The target is ribonuclease VapC from a Deltaproteobacteria bacterium.

Target sequence: MAVAALRTGEPGHARALRRCMPLFAGRDEIVVPSIFDLEVTAALVRRGVTPDRVAAFLARHLATRRLVGIGPRAVRTARAVVSTTRLRAADALYVWVAVREDLPLVTADREVIQRAPLAGARAVEP

Starting binder sequence: QYIDLDDDLRRRRGSSRRYFVLGYDPEIMRSMFRAAKIIRRLGYDSPEVKAAYAAAEAEYYRRISR

Predicted complex (target, then binder):
């Protein structure tokens, strides 16, 4: 049952599920800009998930996430990332974090994969 | 091209834990939430969920093993 349920027919879904199991188990830790929680909330609430269930999901299944604060200095530096990569502002913040922390950026977004290296980030598919 | 994410993270961090930046994608987040719902419905301690975690970890290590 669990294996069949986790092997849905969508290709991006299957890849995401494979990637998320180590994260759910606490073996992987993600580093993300602080807007990440807001973005996840928006993605789920817009589809009818209650705020309490979003909070529980973040706390239970993404417990190891480490948020990087985004203040005025981060914004000033991220402007250079936007200028270099021409990525959307939110995407540029993820690239900025990846460069700052010297960590790979894992993403399914082909534009981010192609352009993040221009700012000095490594970007790889899940 | 295939990239050995686990090996790269270990070299950079000098740790057994894996650290990376997760790029935001609303469809990936919704998929993760759906997976979490299924796990909660079945029970975290259920044999099915334990087997799924073991299978996912084994597949993950096979794909990126050196």
């Amino acid at each position: 049952m669990a294996v069949a349920a986790l092997r849905t027919g969508e290709p991006g879904h299957a890849r995401a599920l494979r990637r998320c199991m180590p994260l759910f188990a606490g073996r992987d830790e993600i580093v993300v800009p602080s807007i990440f929680d807001l973005e996840v909330t928006a993605a789920l609430v817009r589809r009818g998930v209650t705020p309490d269930r979003v909070a529980a999901f973040l706390a239970r299944h993404l417990a190891t996430r480490r948020l990087v604060g985004i203040g005025p200095r981060a914004v000033r530096t991220a402007r250079a990332v936007v200028s270099t990569t021409r990525l959307r502002a939110a995407d540029a913040l993820y690239v900025w974090v990846a460069v700052r922390e010297d960590l790979p950026l894992v993403t399914a977004d082909r534009e981010v994969i192609q352009r993040a290296p221009l700012a000095g980030a490594r970007a790889v598919e899940p | 091209q295939y990239i050995d994410l686990d090996d790269d993270l270990r070299r950079r961090r000098g740790s057994s834990r894996r650290y990376f930046v997760l790029g935001y994608d609303p469809e990936i987040m919704r998929s993760m939430f759906r997976a979490a719902k299924i796990i909660r419905r079945l029970g975290y301690d259920s044999p099915e969920v334990k087997a799924a975690y073991a299978a996912a970890e084994a597949e993950y290590y096979r794909r990126i093993s050196r």

All structures and binding outcomes here are computational predictions, and none has been measured.

## Candidate 1: position 21

What does V21T do in the binder's strand? Predicted binding is weaker, with no reliable pose. Binder Val21 nestles among the target's Tyr94, Val97, Ala98, Leu103 and Leu105, while its backbone hydrogen-bonds to Pro104 and Val106. Threonine has a similar shape but swaps a methyl for a hydroxyl, which is probably costly in this nonpolar pocket. The starting design remains the running best.

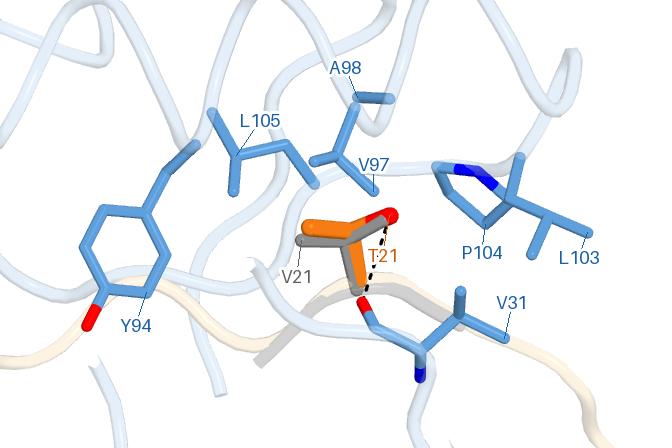
Close-up of V21T by target Tyr94, Val97 and Leu105, with the old side chain gray, the new one orange and target residues blue. These views use one predicted model apiece and draw its polar contacts as dashes; the text follows the consensus of the predictions, so the two can differ.

## Candidate 2: the first two helices

How does L5K+I28V+R34K+L42Y fare? It underperforms the running best in silico, and its placement is uncertain. Originally, binder Leu5 grazes target Val106 and Val124, Ile28 grazes target Ala108, Leu42 touches target Ala2, and Arg34 has no lasting partner. These modest contacts do not explain the loss.

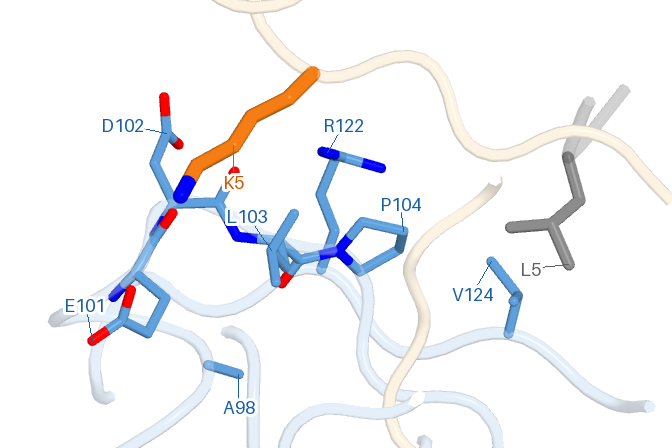
L5K, overlaid on the earlier design's pose, with target Pro104, Arg122 and Val124.

## Candidate 3: position 28

What happens with I28V alone? Predicted binding is essentially unchanged. The shorter side chain gives up a faint contact with target Ala108, while elsewhere binder Glu27 gains a salt bridge to target Arg47. This substitution alone therefore does not account for candidate 2. The running best keeps isoleucine.

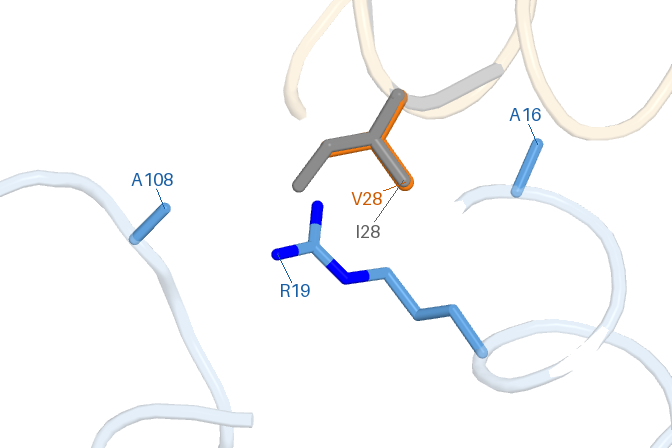
I28V with target Ala16, Arg19 and Ala108.

## Candidate 4: the strand and two helices

Where does V21Q+A36L+I38V+R63D land? Its computed binding scores far below the running best, with no dependable pose. Glutamine brings a longer, polar side chain to binder Val21's nonpolar pocket, and leucine may crowd the place where binder Ala36 meets target Phe24, Phe57 and His61. Binder Ile38 and Arg63 had little or no contact. The first two changes are plausible causes, but neither is isolated.

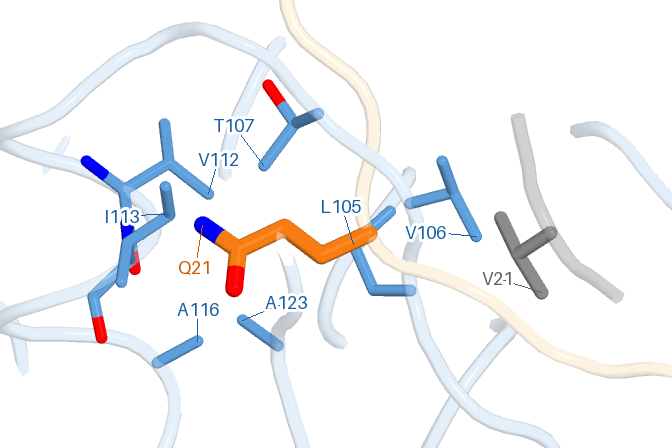
V21Q, overlaid on the earlier design's pose, with target Leu105, Val106 and Thr107.

## Candidate 5: positions 3, 19, 44 and 48

What is the effect of I3T+Y19V+Y44N+E48R? It performs about as well as the running best in silico. Binder Val19 still meets target Glu29 and Leu103, so the tyrosine ring seems dispensable. Binder positions 3 and 44 lose target Val124 and Arg60, respectively, and position 48 loses a faint touch. New contacts with target Met21 and Pro22 may compensate. Nothing is carried forward.

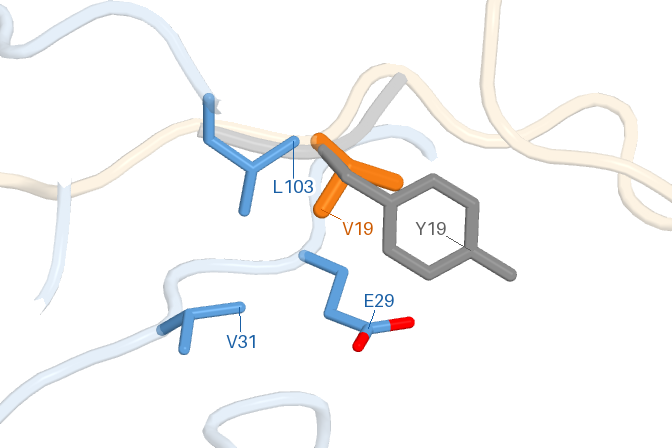
Y19V with target Glu29, Val31 and Leu103.

## Candidate 6: a loop and two helices

How does R17S+M29A+A52T+Y60Q compare? It is predicted to bind more weakly, and its position is unresolved. Binder Arg17 forms a salt bridge with target Glu29 and a hydrogen bond to the Gly26 backbone, while binder Met29 rests against target Phe36 and Val40. Shortening either could forfeit those contacts, though their shares cannot be separated. Binder Ala52 and Tyr60 hardly engage the target.

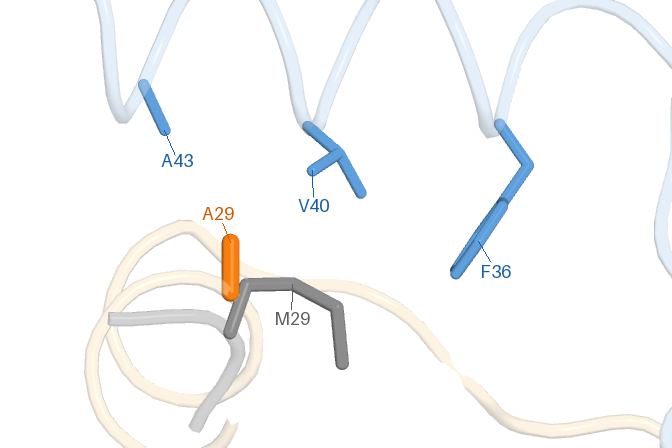
M29A with target Phe36, Val40 and Ala43.

## Candidate 7: positions 12, 17, 36 and 39

What follows from R12Q+R17K+A36E+I39V? Predicted binding is weaker, and no convincing pose emerges. Glutamine cannot reproduce binder Arg12's salt bridge to target Asp102, and lysine keeps binder Arg17's charge but changes its hydrogen-bonding geometry. Glutamate puts a charge at Ala36's aromatic site, while valine shortens a side chain touching target Phe24. Any of these could contribute.

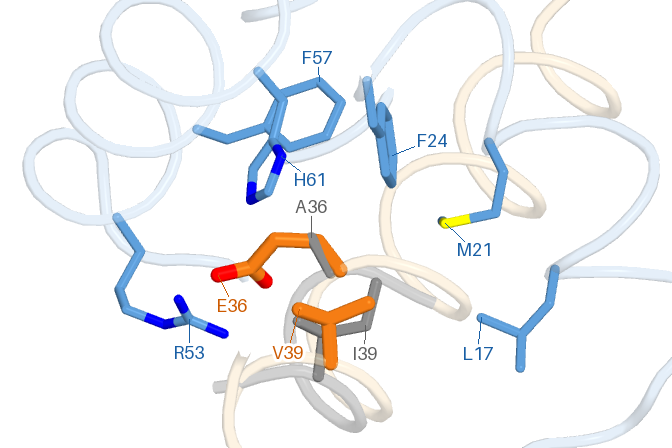
A36E and I39V with target Phe24, Phe57 and His61.

## Candidate 8: positions 5, 21, 33 and 36

How does L5I+V21T+F33M+A36F perform? It is predicted to bind far more weakly, with no trustworthy placement. The drop exceeds that of V21T alone, so the other substitutions probably add to it. Methionine replaces binder Phe33, whose ring lies against target Leu44, Val49, Arg53 and Phe57, and phenylalanine may overfill the space around binder Ala36. Binder Leu5 had only glancing contacts.

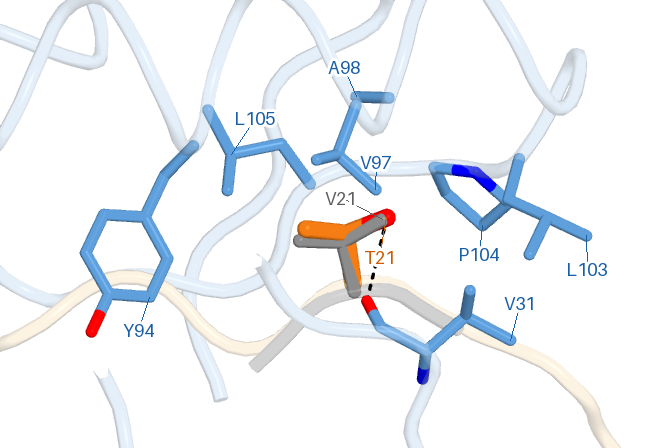
V21T with target Tyr94, Val97, Ala98 and Leu105.

## Candidate 9: positions 22, 36, 42 and 53

What does L22S+A36V+L42F+Y53D bring? It underperforms in silico, leaving the pose in doubt. Binder Leu22 covers target Ile30 and Phe36, and binder Tyr53 lies against target Met21 and Ala25. Serine and aspartate suit these nonpolar partners poorly. Binder positions 36 and 42, the latter beside target Ala2, also gain bulk, so no single cause stands out.

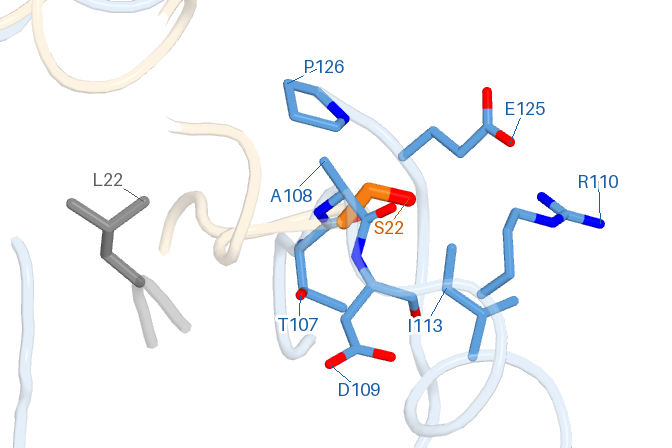
L22S, overlaid on the earlier design's pose, with target Thr107, Ala108 and Asp109.

## Candidate 10: position 18

What does R18H change in the loop before the strand? Predicted binding stays about level, although the pose shifts. Binder His18 keeps a backbone hydrogen bond to target Glu29 but loses the one to Arg27 and the salt bridge to Asp28. It also sheds a like-charge encounter with target Arg27, and the binder's helices gain contacts with target Leu17 and Arg18. These changes may cancel, and the substitution is not kept.

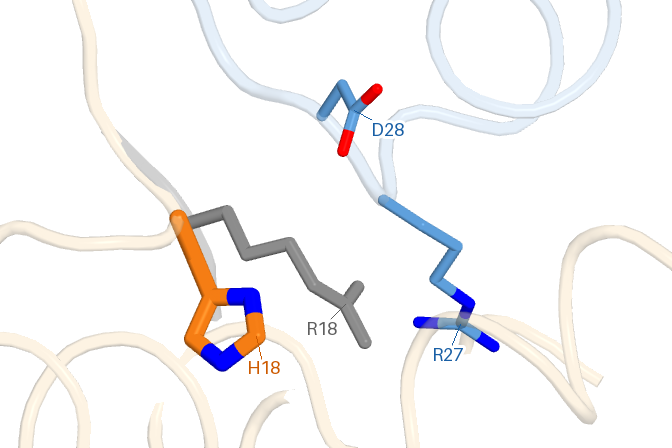
R18H with target Arg27 and Asp28.

## Candidate 11: position 24

How does Y24E fare in the loop after the strand? Its computed binding scores below the running best, without a settled pose. Binder Tyr24 touches target Glu39, Ala43 and Tyr94 and hydrogen-bonds to the Glu39 backbone. Glutamate would bring a negative charge near target Glu39, so repulsion is a plausible explanation. This does not show that the ring itself is needed.

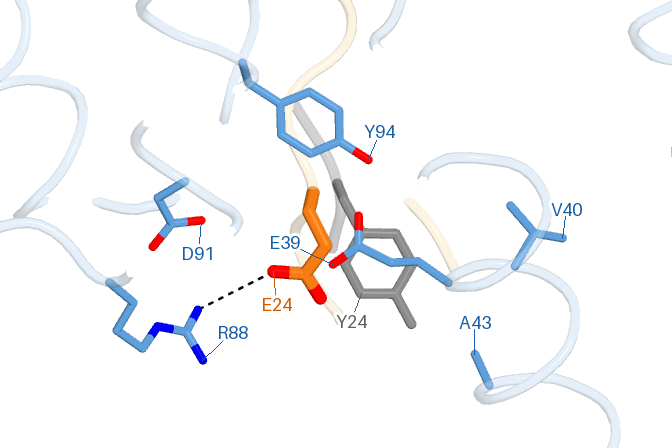
Y24E with target Glu39, Ala43, Asp91 and Tyr94.

## Candidate 12: position 17

What does R17Y do in the loop before the strand? Predicted binding is far weaker, and the binder cannot be placed reliably. Tyrosine lacks the charge for Arg17's salt bridge to target Glu29, and its rigid ring may be unable to keep the hydrogen bond to the target's Gly26 backbone. The earlier serine and lysine combinations are consistent with a preference for arginine here.

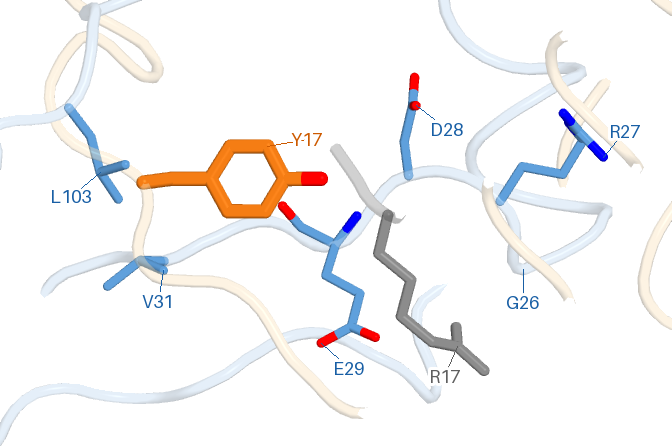
R17Y, overlaid on the earlier design's pose, with target Gly26, Arg27 and Glu29.

## Candidate 13: position 33

What happens with F33P in the second helix? The candidate is predicted to bind more weakly and has no clear pose. Proline removes the broad ring that meets target Leu44, Val49, Arg53 and Phe57. It also lacks the backbone NH that a helix uses for hydrogen bonding, so lost packing and distortion are both possible.

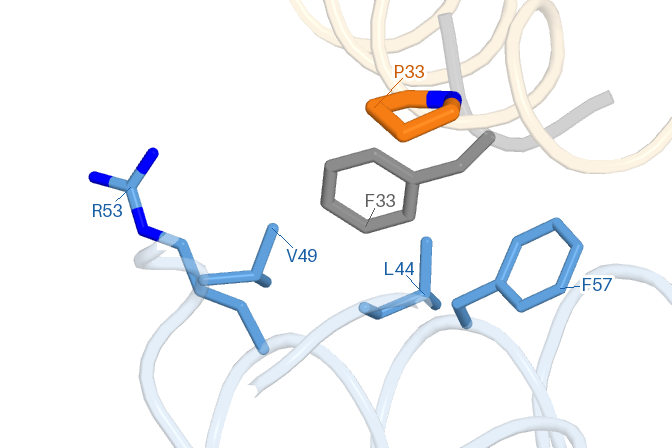
F33P, overlaid on the earlier design's pose, with target Leu44, Val49, Arg53 and Phe57.

## Candidate 14: position 21

How does V21S compare? It underperforms the running best in silico, and its placement is uncertain. Serine is smaller and more polar than valine, so it would fill less of the pocket lined by target Tyr94, Val97 and Leu105. Together with threonine and glutamine, it suggests that this site disfavors polar side chains.

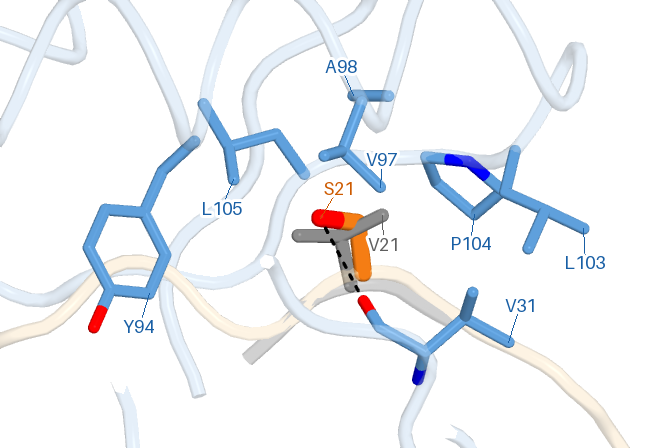
V21S with target Tyr94, Val97, Ala98 and Leu105.

## Candidate 15: position 29

What does M29I do in the second helix? Predicted binding is stronger. Binder Ile29 retains methionine's contacts with target Phe36 and Val40 and adds Ala43 and Leu44. The branched, less flexible side chain appears to fit this nonpolar helical face more fully. This candidate becomes the running best.

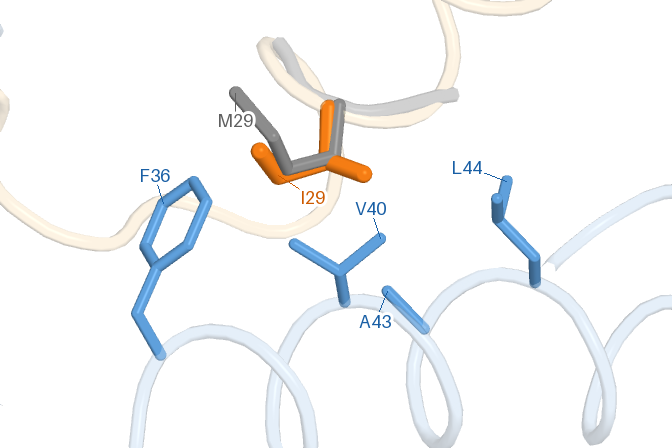
M29I with target Phe36, Val40, Ala43 and Leu44.

## Candidate 16: two loops and a helix

Where does R18L+Y24A+I39V+R40E land? It outperforms the running best in silico, with a shifted pose. Binder Glu40 replaces an arginine that sat near the like-charged target Arg53, and it hydrogen-bonds to target His61. Binder Leu18 loses the salt bridge to target Asp28 but has backbone hydrogen bonds to Asp28 and Glu29.

Binder Ala24 gives up target Ala43 and a hydrogen bond, yet still touches Glu39 and Tyr94, which fits the idea that charge was the trouble with Y24E. Binder Val39 keeps target Phe24 but releases Leu17 and Met21. Elsewhere, binder Asp25 gains hydrogen bonds to target Thr107 and Ala108, while binder Ile29 leaves target Phe36. No substitution can be credited alone, and all four join the running best.

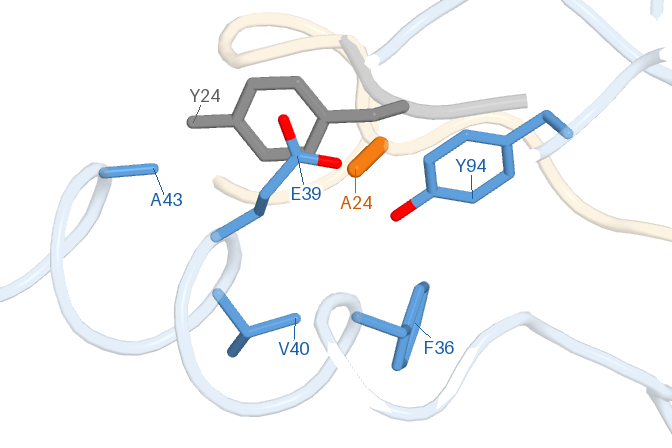
Y24A with target Glu39, Ala43 and Tyr94.

## Candidate 17: position 34

What is the effect of R34E in the second helix? The candidate is predicted to bind more tightly. Neither side chain holds a lasting target contact. Elsewhere, binder Leu5 and Asp25 settle against target Pro104 and Thr107, respectively, while contacts with target Cys20 and Arg18 disappear. The contacts do not clearly explain the gain, though reducing positive charge near an arginine-rich target may help. The substitution is kept.

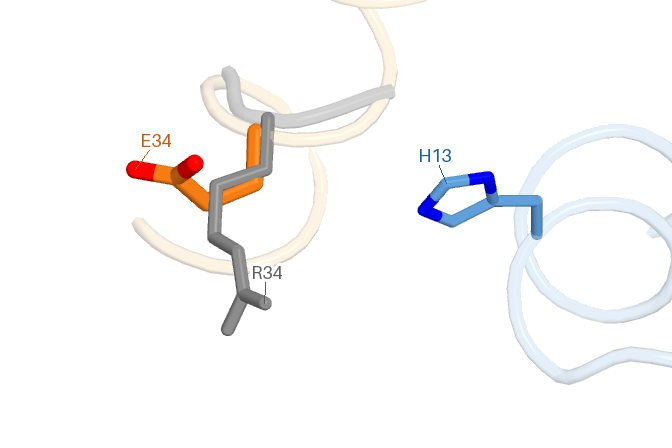
R34E with target His13.

## The resulting design

Candidate 17 is the overall best, carrying R18L+Y24A+M29I+R34E+I39V+R40E. It is predicted to bind far more tightly than the starting design, and its interface is modelled with confidence.

Final binder sequence: QYIDLDDDLRRRRGSSRLYFVLGADPEIIRSMFEAAKIVERLGYDSPEVKAAYAAAEAEYYRRISR

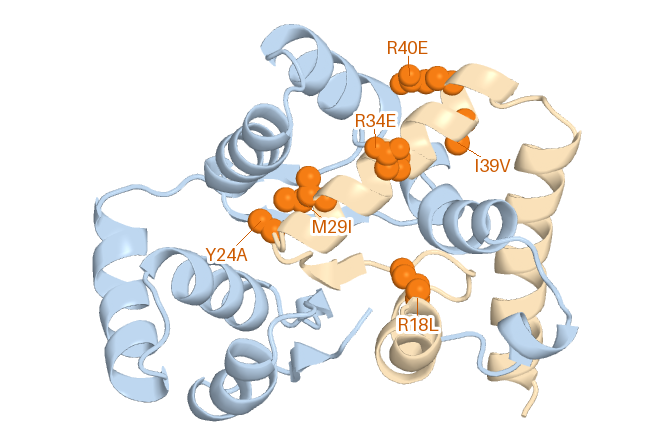
The whole final complex, with the target pale blue, the binder pale orange and side chains that differ from the start as orange spheres.

## What the predictions favor

The predictions favor a binder strand whose backbone pairs with target Glu29, Val31, Pro104 and Val106, with Val21 filling the nonpolar pocket at target Tyr94, Val97 and Leu105. Binder Phe20 and Leu22 add nonpolar contacts around target Ile30, and binder Arg17 supplies a positive partner for target Glu29.

On the binder's second helix, they favor branched, nonpolar Ile29 against target Val40, Ala43 and Leu44, and aromatic Phe33 against target Leu44, Val49 and Phe57. Small Ala36 appears to suit target Phe24, Phe57 and His61, although its larger replacements were only tried in combinations. Glutamate is favored at binder position 34 and, less certainly, at 40, where it finally forms a salt bridge with target Arg53.

Binder positions 18, 19 and 28 tolerate the replacements seen in the level or improved designs, and 24 can be small. The predictions argue against polar residues at 21, tyrosine at 17, glutamate at 24 and proline at 33.